Q: What is the target, and where does the antibody Fv sit on it?

Target: LKRKRKSNFSVQETQTLLKEIKKRRDIIFSKQLNTTINEMKRKAWEEIAECVNALGEGEQRTGTEVKRRYLDWR

Starting Fv: VH: QVQLVQSGAEVKKPGSSVKVSCKASGGSFSFAAIHWVRQAPGQGLEWIGRILVNIDLTNYNQKFKGRATITADKSTSTAYMELSSLRSEDTAVYYCARMIYLPRSFNAYWGQGTLVTVSS VL: QIQLTQSPSSLSASVGDRVTITCSASSSVKNFYWYQQKPGKAPKAWIYYASNLQSGVPSRFSGSGSGTDYTLTISSLQPEDFATYYCQQDHQGLVTFGGGTKVEIK

Here is the predicted structure of the unmutated complex.
């Protein structure tokens, strides 16, 4: 089975991604290094992925994939 | 765990409106995707619409545009579906469902259903 | 709006039979699902993204298809499988259900 390439984010997907990151900024941009904060960050990215996926405008994304996309744009 | 509890059964006259509530617990409502689906007696499932609570975005089945209104109240974690200009054909069980989409998982959590009977 | 045509609308089968249900979309879709519903109960998600079984769904169930043509197969029907099955698609925030297939005891 071949891995399929996922399309670029639509405008609405990108806008939603950025809005949901902003709502979770205290967690996502925390510089603390502990197990509790790391799990909160993982859950935050997963929640953001759920928001983007619910739009129904593109392929479904993982929390890791939406995080990677954000980091690529920065 | 996600639970959805709907308001009780209603009996309505033709031409009136009904507003069904769907109270969510066990998950974060503020970014939920809430769908409304109905089922007439002995019939199949019919999608009415959905709301993305985080951005207040609604989409409707074209059949229900102009009659259905889907809203959400974050302070009470409750979604609503209002259907106006009721007809006997609107007699059905109305369900809310929270749907969660990820590449290697999908979850659909359904309310218990609300029977709306439209009779003269 | 995409239409889903599900076939057959009903069927009678015996325990042990192989059952195949088809669902055809009026145009190509990407996100495709199957639900099982028993009388008096809300539907349950059964197969997601065409071929992935939900947790707890027996391996005798399978789903296949892409584009416009999708199938659900039960390799050896069991008593608990008598239910109505619905296909569903999700495209650009719009959802459609098929008309359903009632699987009954012969």
């Amino acid at each position: 089975l071949k891995r399929k390439r996922k399309s670029n984010f639509s405008v609405q997907e990108t806008q939603t991604l950025l809005k949901e990151i902003k709502k979770r900024r205290d967690i996502i941009f925390s510089k603390q290094l502990n197990t509790t904060i790391n799990e909160m960050k993982r859950k935050a990215w997963e929640e953001i992925a759920e928001c983007v996926n619910a739009l129904g405008e593109g392929e479904q994304r993982t929390g890791t994939e939406v995080k990677r996309r954000y980091l690529d744009w920065r | 765990q996600v639970q959805l509890v709907q308001s009780g059964a209603e009996v309505k006259k033709p031409g009136s409106s009904v507003k069904v509530s769907c109270k969510a617990s066990g998950g974060s409502f503020s970014f939920a995707a809430i769908h409304w689906v109905r089922q007439a007696p002995g019939q199949g499932l019919e999608w009415i619409g959905r709301i993305l609570v985080n951005i207040d975005l609604t989409n409707y089945n074209q059949k229900f545009k102009g009659r259905a209104t889907i809203t959400a109240d974050k302070s009470t974690s409750t979604a609503y579906m209002e259907l106006s200009s009721l007809r006997s054909e609107d007699t059905a069980v109305y369900y809310c469902a929270r749907m969660i989409y990820l590449p290697r998982s999908f979850n659909a959590y359904w309310g218990q259903g609300t029977l709306v009977t439209v009779s003269s | 709006q995409i239409q889903l045509t599900q076939s057959p609308s009903s069927l009678s089968a015996s325990v042990g039979d192989r059952v195949t249900i088809t669902c055809s979309a009026s145009s190509s879709v990407k996100n495709f699902y199957w639900y099982q519903q028993k009388p008096g109960k809300a539907p349950k998600a059964w197969i997601y993204y065409a071929s992935n079984l939900q947790s707890g769904v027996p391996s005798r169930f399978s789903g296949s298809g892409s584009g416009t043509d999708y199938t659900l197969t039960i390799s050896s029907l069991q008593p608990e499988d008598f239910a109505t099955y619905y296909c569903q698609q999700d495209h650009q925030g719009l959802v459609t259900f098929g008309g359903g297939t009632k699987v009954e005891i012969k």

A: It is the Myb-like domain of Xenopus tropicalis Myb/SANT-like DNA-binding domain-containing protein 4. The structures and binding effects here are inferred by computation, not measured. The site spans target helices bearing Glu20, Glu50 and Ala54, and a loop from Gly56 to Thr62. Numbering is sequential along each chain, with no antibody scheme.

Q: What does heavy-chain P103T do?

A: Pro103, in CDR-H3, rests against target Gln60, Arg61 and Thr62. With threonine, predicted binding is weaker than for the parent, the best design so far. No reliable pose emerges, though a branched side chain may fit this loop poorly.

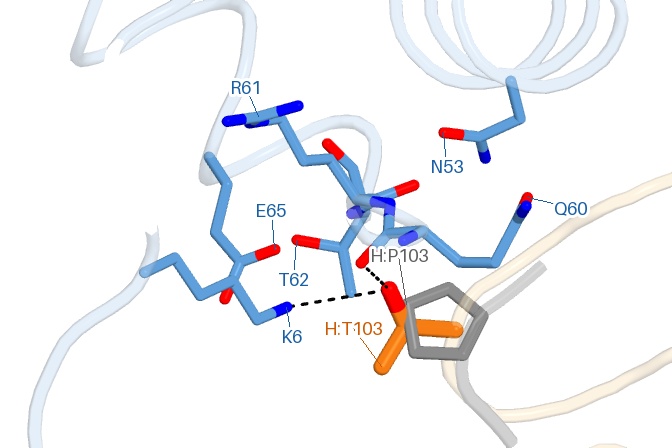
Heavy-chain P103T, with the old side chain gray, the new one orange, and target residues including Gln60, Arg61 and Thr62 blue. The close-ups each come from a single predicted structure, whose polar contacts are dashed; a bond that most other predictions lack is treated as absent in the text.

Q: And heavy-chain Y101L+P103L?

A: This replaces the same proline along with Tyr101, which touches target Ala54 and hydrogen-bonds through its backbone to target Asn53. The pair is computed to be highly unfavorable. The pose is uncertain, and neither edit can be blamed alone.

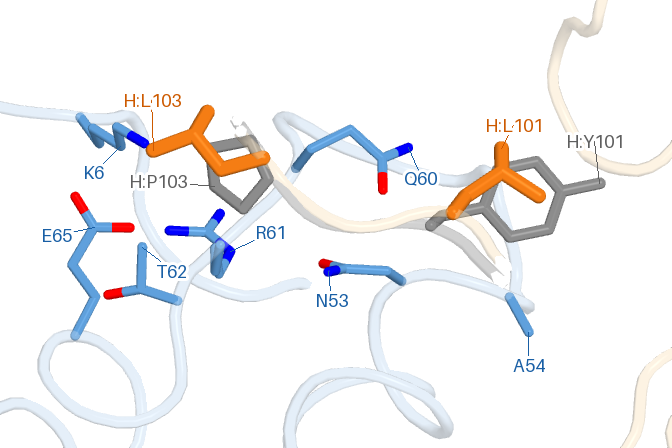
Heavy-chain Y101L+P103L near target Asn53, Ala54 and Gln60 to Thr62.

Q: What about heavy-chain L52F?

A: Leu52, in CDR-H2, lies against target Ala54 and Leu55. Phenylalanine is predicted to weaken binding greatly. Its placement is unclear, but the ring may be too bulky for this hydrophobic patch.

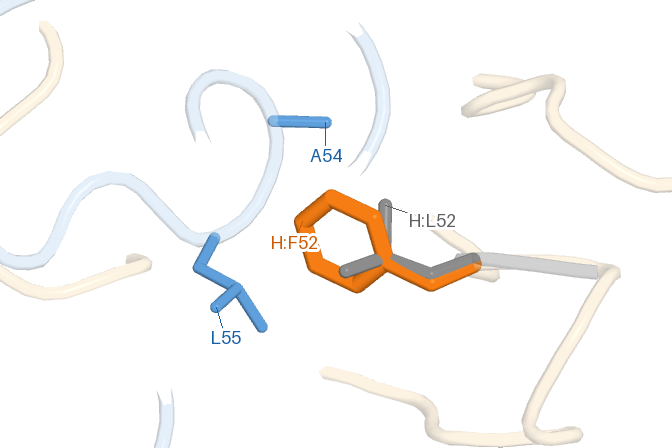
Heavy-chain L52F, overlaid on the parent's pose, beside target Ala54 and Leu55.

Q: How does heavy-chain L102Y+P103A fare?

A: Leu102 contacts target Glu46 and Glu50, while Pro103 meets the target loop. Predicted binding is stronger, and this becomes the parent. Tyr102 only grazes target Glu50, Asn53 and Gln60, and Ala103 keeps the Arg61 and Thr62 contacts. Target Glu50 also gains packing from heavy-chain Phe31 and a salt bridge with heavy-chain Arg98. CDR-H3 may settle more comfortably, though this trial cannot separate the edits.

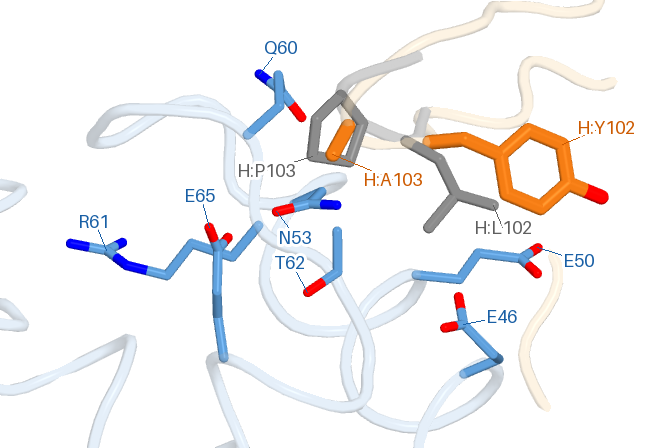
Heavy-chain L102Y+P103A with target Glu46, Glu50, Arg61 and Thr62.

Q: What happens with light-chain Q92K?

A: Gln92, in CDR-L3, shares a backbone-to-backbone hydrogen bond with target Gly56. The edit is computed to be favorable and is carried forward. Lysine keeps the same bond, so contacts do not explain the gain. Its charge may complement nearby target Glu57.

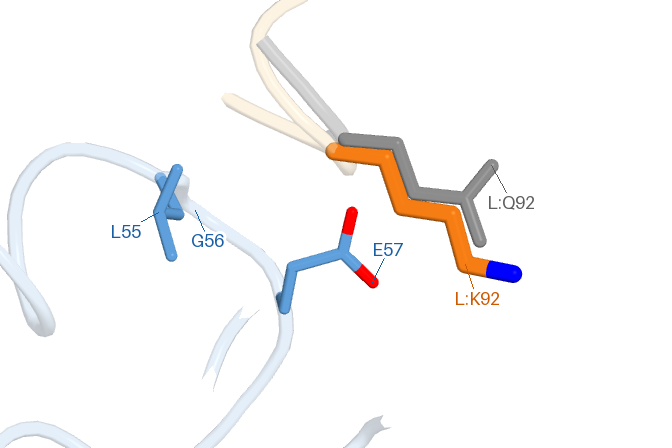
Light-chain Q92K beside target Leu55, Gly56 and Glu57.

Q: And heavy-chain L52V?

A: Leu52 still covers target Ala54 and Leu55. Predicted binding is far weaker with valine, and no dependable pose results. Valine may fall short where phenylalanine crowds, suggesting a need for leucine's size and shape.

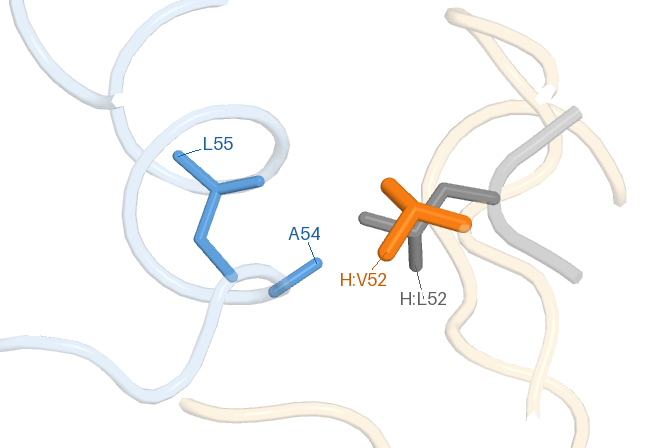
Heavy-chain L52V facing target Ala54 and Leu55.

Q: What does heavy-chain I100H do?

A: Ile100, in CDR-H3, leans on target Glu50. Histidine is predicted to weaken binding sharply, although it keeps that contact and adds a hydrogen bond to Glu50. Burying a polar ring may cost more than the bond returns.

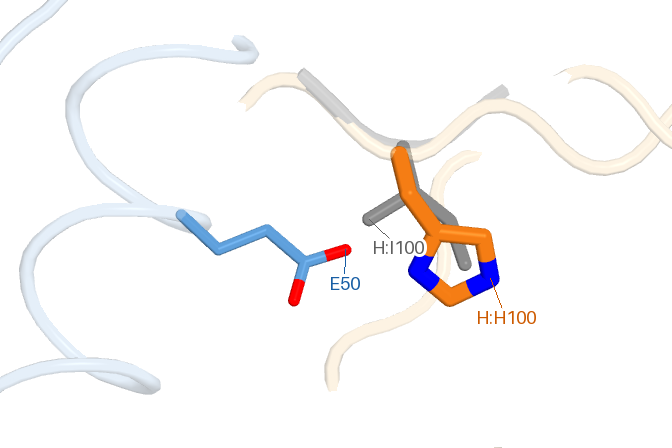
Heavy-chain I100H next to target Glu50.

Q: What about light-chain Y49E?

A: Tyr49, in CDR-L2, lies against target Gln60. Glutamate is computed to be very unfavorable, leaving the pose unresolved. It plausibly sacrifices aromatic packing while bringing negative charge toward a glutamate-rich site.

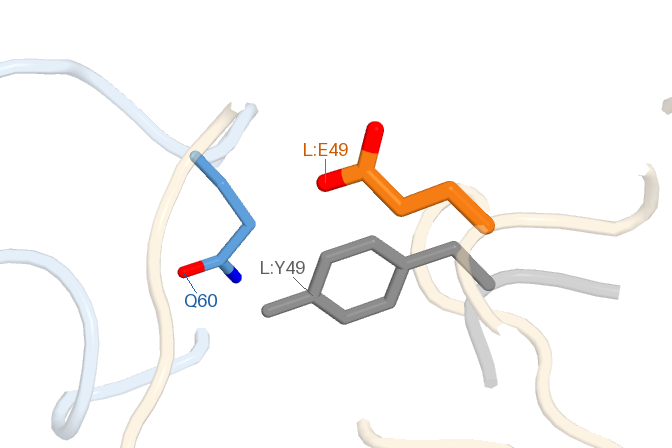
Light-chain Y49E next to target Gln60.

Q: And light-chain G93Y?

A: Gly93, in CDR-L3, forms a backbone-to-backbone hydrogen bond with target Leu55. Predicted binding is much weaker with tyrosine. The complex cannot be placed reliably, but such a close backbone approach may leave no room for a ring.

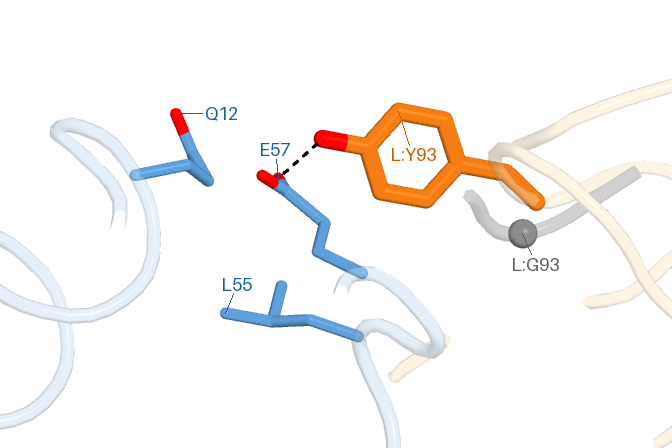
Light-chain G93Y near target Gln12, Leu55 and Glu57.

Q: How does heavy-chain N54H fare?

A: Asn54, in CDR-H2, hydrogen-bonds to target Glu20 and touches both it and Cys51, while its backbone bonds to target Lys23. The edit is predicted to weaken binding greatly. Histidine retains the packing and the Lys23 bond, but trades the Glu20 bond for one to the Cys51 backbone, apparently a poor exchange.

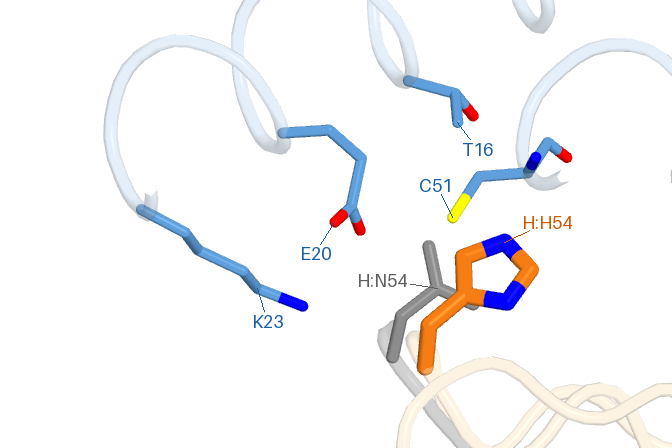
Heavy-chain N54H among target Glu20, Lys23 and Cys51.

Q: What happens with light-chain G93R?

A: The parent's Gly93 bonds to the backbone of target Leu55. Arginine is computed to be highly unfavorable. It packs against target Glu57 and forms a salt bridge there, but its backbone bond shifts to Gly56, and light-chain Asn31 loses its hydrogen bond to target Gln60. As with tyrosine, bulk probably disturbs the fit.

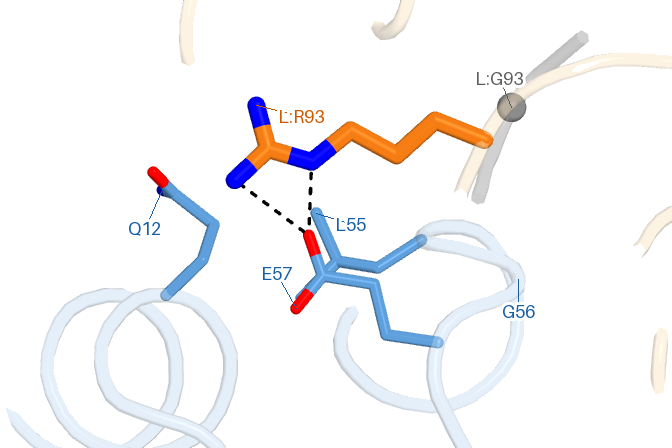
Light-chain G93R beside target Leu55, Gly56 and Glu57.

Q: What about heavy-chain I55F + light-chain D90P?

A: Ile55, in CDR-H2, contacts target Lys19, and Asp90, in CDR-L3, just brushes target Gly56. Together the edits make predicted binding far weaker, with no trustworthy pose. The ring might crowd the helix, or proline might distort CDR-L3.

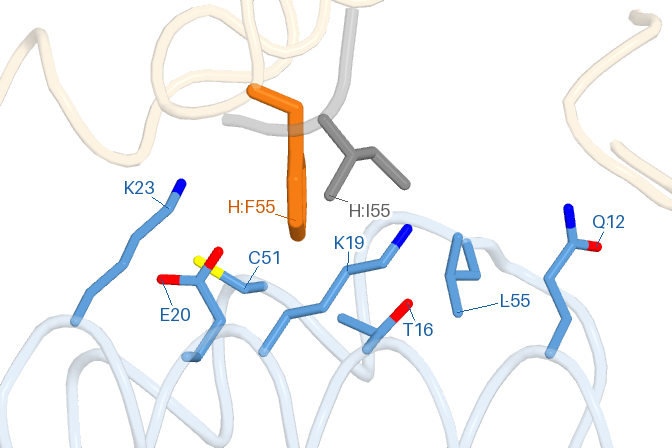
Heavy-chain I55F near target Thr16, Lys19 and Glu20.

Q: And heavy-chain Y101N+Y102P?

A: Tyr101 rests on target Asn53 and Ala54, its backbone bonding to Asn53, while Tyr102 skims target Glu50, Asn53 and Gln60. This pair is predicted to weaken binding severely. The new contacts are uncertain, and either lost aromatic packing or a proline-constrained backbone could be responsible.

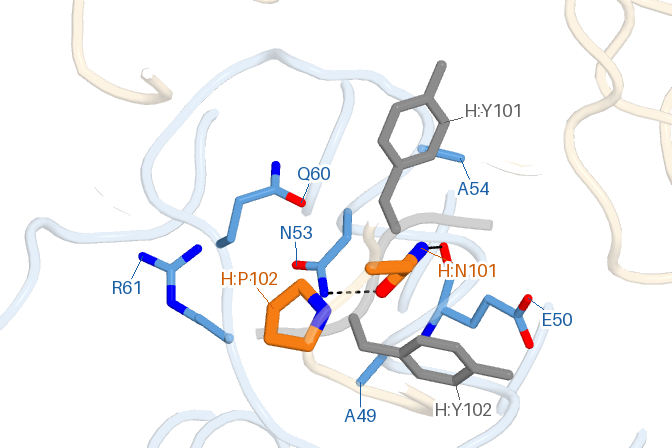
Heavy-chain Y101N+Y102P with target Glu50, Asn53, Ala54 and Gln60.

Q: What does heavy-chain Y102N do?

A: Tyr102 has only those glancing contacts. Predicted binding is about the same, so the parent stays. Asn102 hydrogen-bonds to target Glu46, and target Gln60 gains contact with heavy-chain Ala103 but loses its bond to light-chain Asn31. These changes may cancel, and the ring seems dispensable.

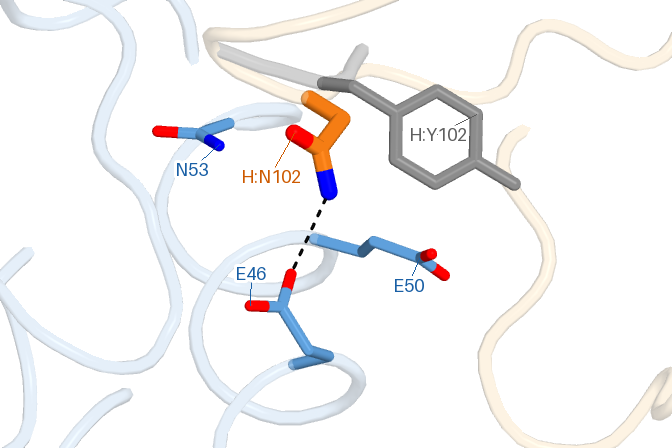
Heavy-chain Y102N near target Glu46, Glu50 and Asn53.

Q: How about light-chain N31H?

A: Asn31, in CDR-L1, hydrogen-bonds to target Gln60. The edit is computed to be roughly neutral and is not kept. Histidine lies against Gln60 and bonds to the backbone of target Gly58, seemingly an even trade.

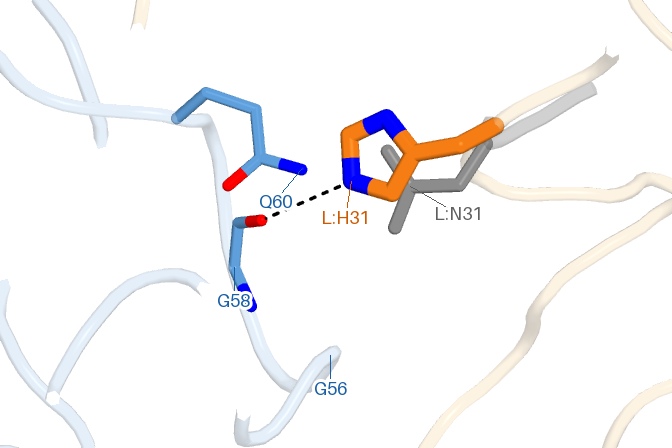
Light-chain N31H beside target Gly56, Gly58 and Gln60.

Q: And heavy-chain N54R?

A: Asn54 bonds to target Glu20 and Lys23 and touches Cys51. With arginine, predicted binding is far weaker, and no clear pose emerges. Taken with histidine, this suggests that a compact hydrogen-bonding group suits Glu20 better than a larger one, even of opposite charge.

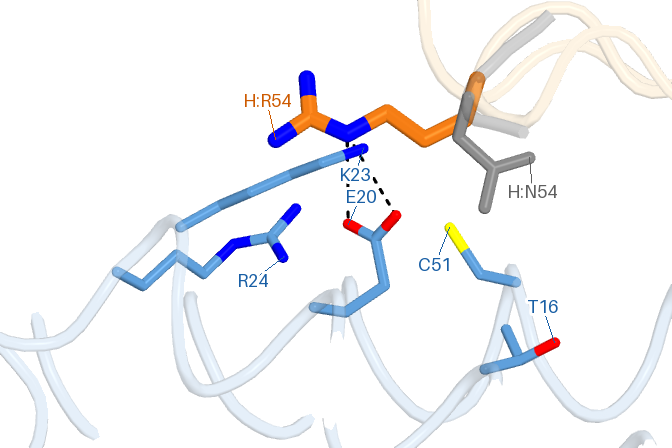
Heavy-chain N54R among target Glu20, Lys23, Arg24 and Cys51.

Q: What happens with heavy-chain Y102R?

A: Tyr102 sits loosely by target Glu50, Asn53 and Gln60. Arginine is predicted to strengthen binding and joins the parent. It forms a salt bridge with Glu50, which likely turns a marginal contact into a useful one.

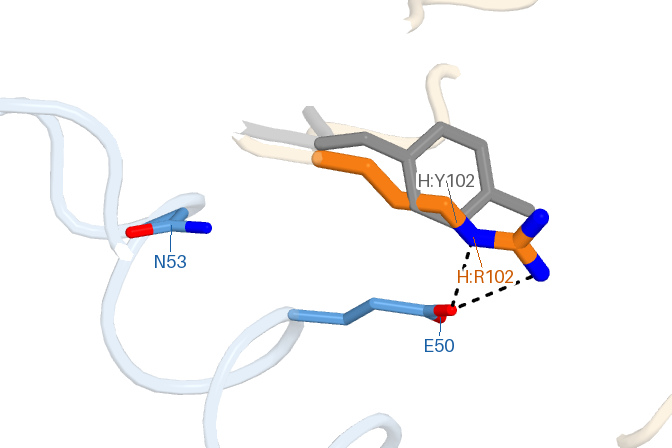
Heavy-chain Y102R facing target Glu50 and Asn53.

Q: What about heavy-chain A103P?

A: Ala103 touches target Arg61 and Thr62. Restoring proline is computed to be very unfavorable. It adds contact with target Gln60, but light-chain Asn31 loses its bond to that residue. This isolates a preference for alanine in this parent, perhaps because proline's rigidity or bulk disturbs the fit against the loop.

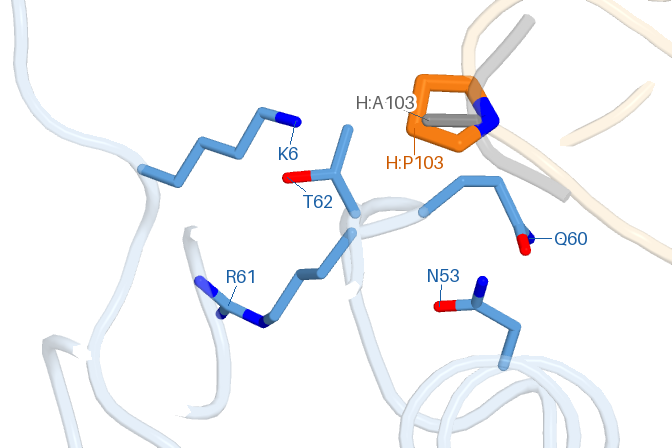
Heavy-chain A103P against target Gln60, Arg61 and Thr62.

Q: Which design is best overall?

A: The one carrying heavy-chain L102R+P103A and light-chain Q92K, whose predicted binding is far stronger than the starting design's, with a confidently modelled interface.

Final Fv: VH: QVQLVQSGAEVKKPGSSVKVSCKASGGSFSFAAIHWVRQAPGQGLEWIGRILVNIDLTNYNQKFKGRATITADKSTSTAYMELSSLRSEDTAVYYCARMIYRARSFNAYWGQGTLVTVSS VL: QIQLTQSPSSLSASVGDRVTITCSASSSVKNFYWYQQKPGKAPKAWIYYASNLQSGVPSRFSGSGSGTDYTLTISSLQPEDFATYYCQQDHKGLVTFGGGTKVEIK

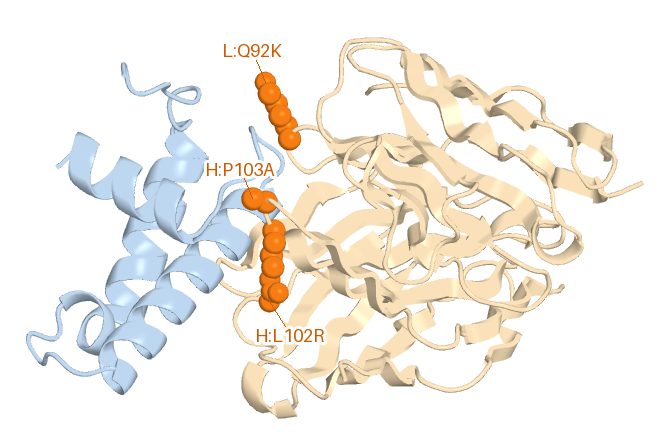
The whole final complex, with the target pale blue, the binder pale orange and side chains that differ from the start as orange spheres.

Q: What does this target want from a binder?

A: Along the helices, the predictions favor heavy-chain Arg102 pairing with target Glu50, flanked by hydrophobic heavy-chain Phe31 and Ile100. They favor heavy-chain Leu52 on target Ala54 and Leu55, and compact heavy-chain Asn54 bonding to target Glu20. Heavy-chain Tyr101 also meets the helix, though no edit tests it alone.

Along the target loop, they favor small heavy-chain Ala103, aromatic light-chain Tyr49, and light-chain Lys92 and Gly93 making backbone hydrogen bonds. Light-chain position 31 accepts asparagine or histidine.

They argue against resizing heavy-chain Leu52, enlarging heavy-chain Asn54 or light-chain Gly93, and placing histidine at heavy-chain 100, proline or threonine at heavy-chain 103, or glutamate at light-chain 49. A new salt bridge or hydrogen bond is expected to help only where the surrounding fit survives.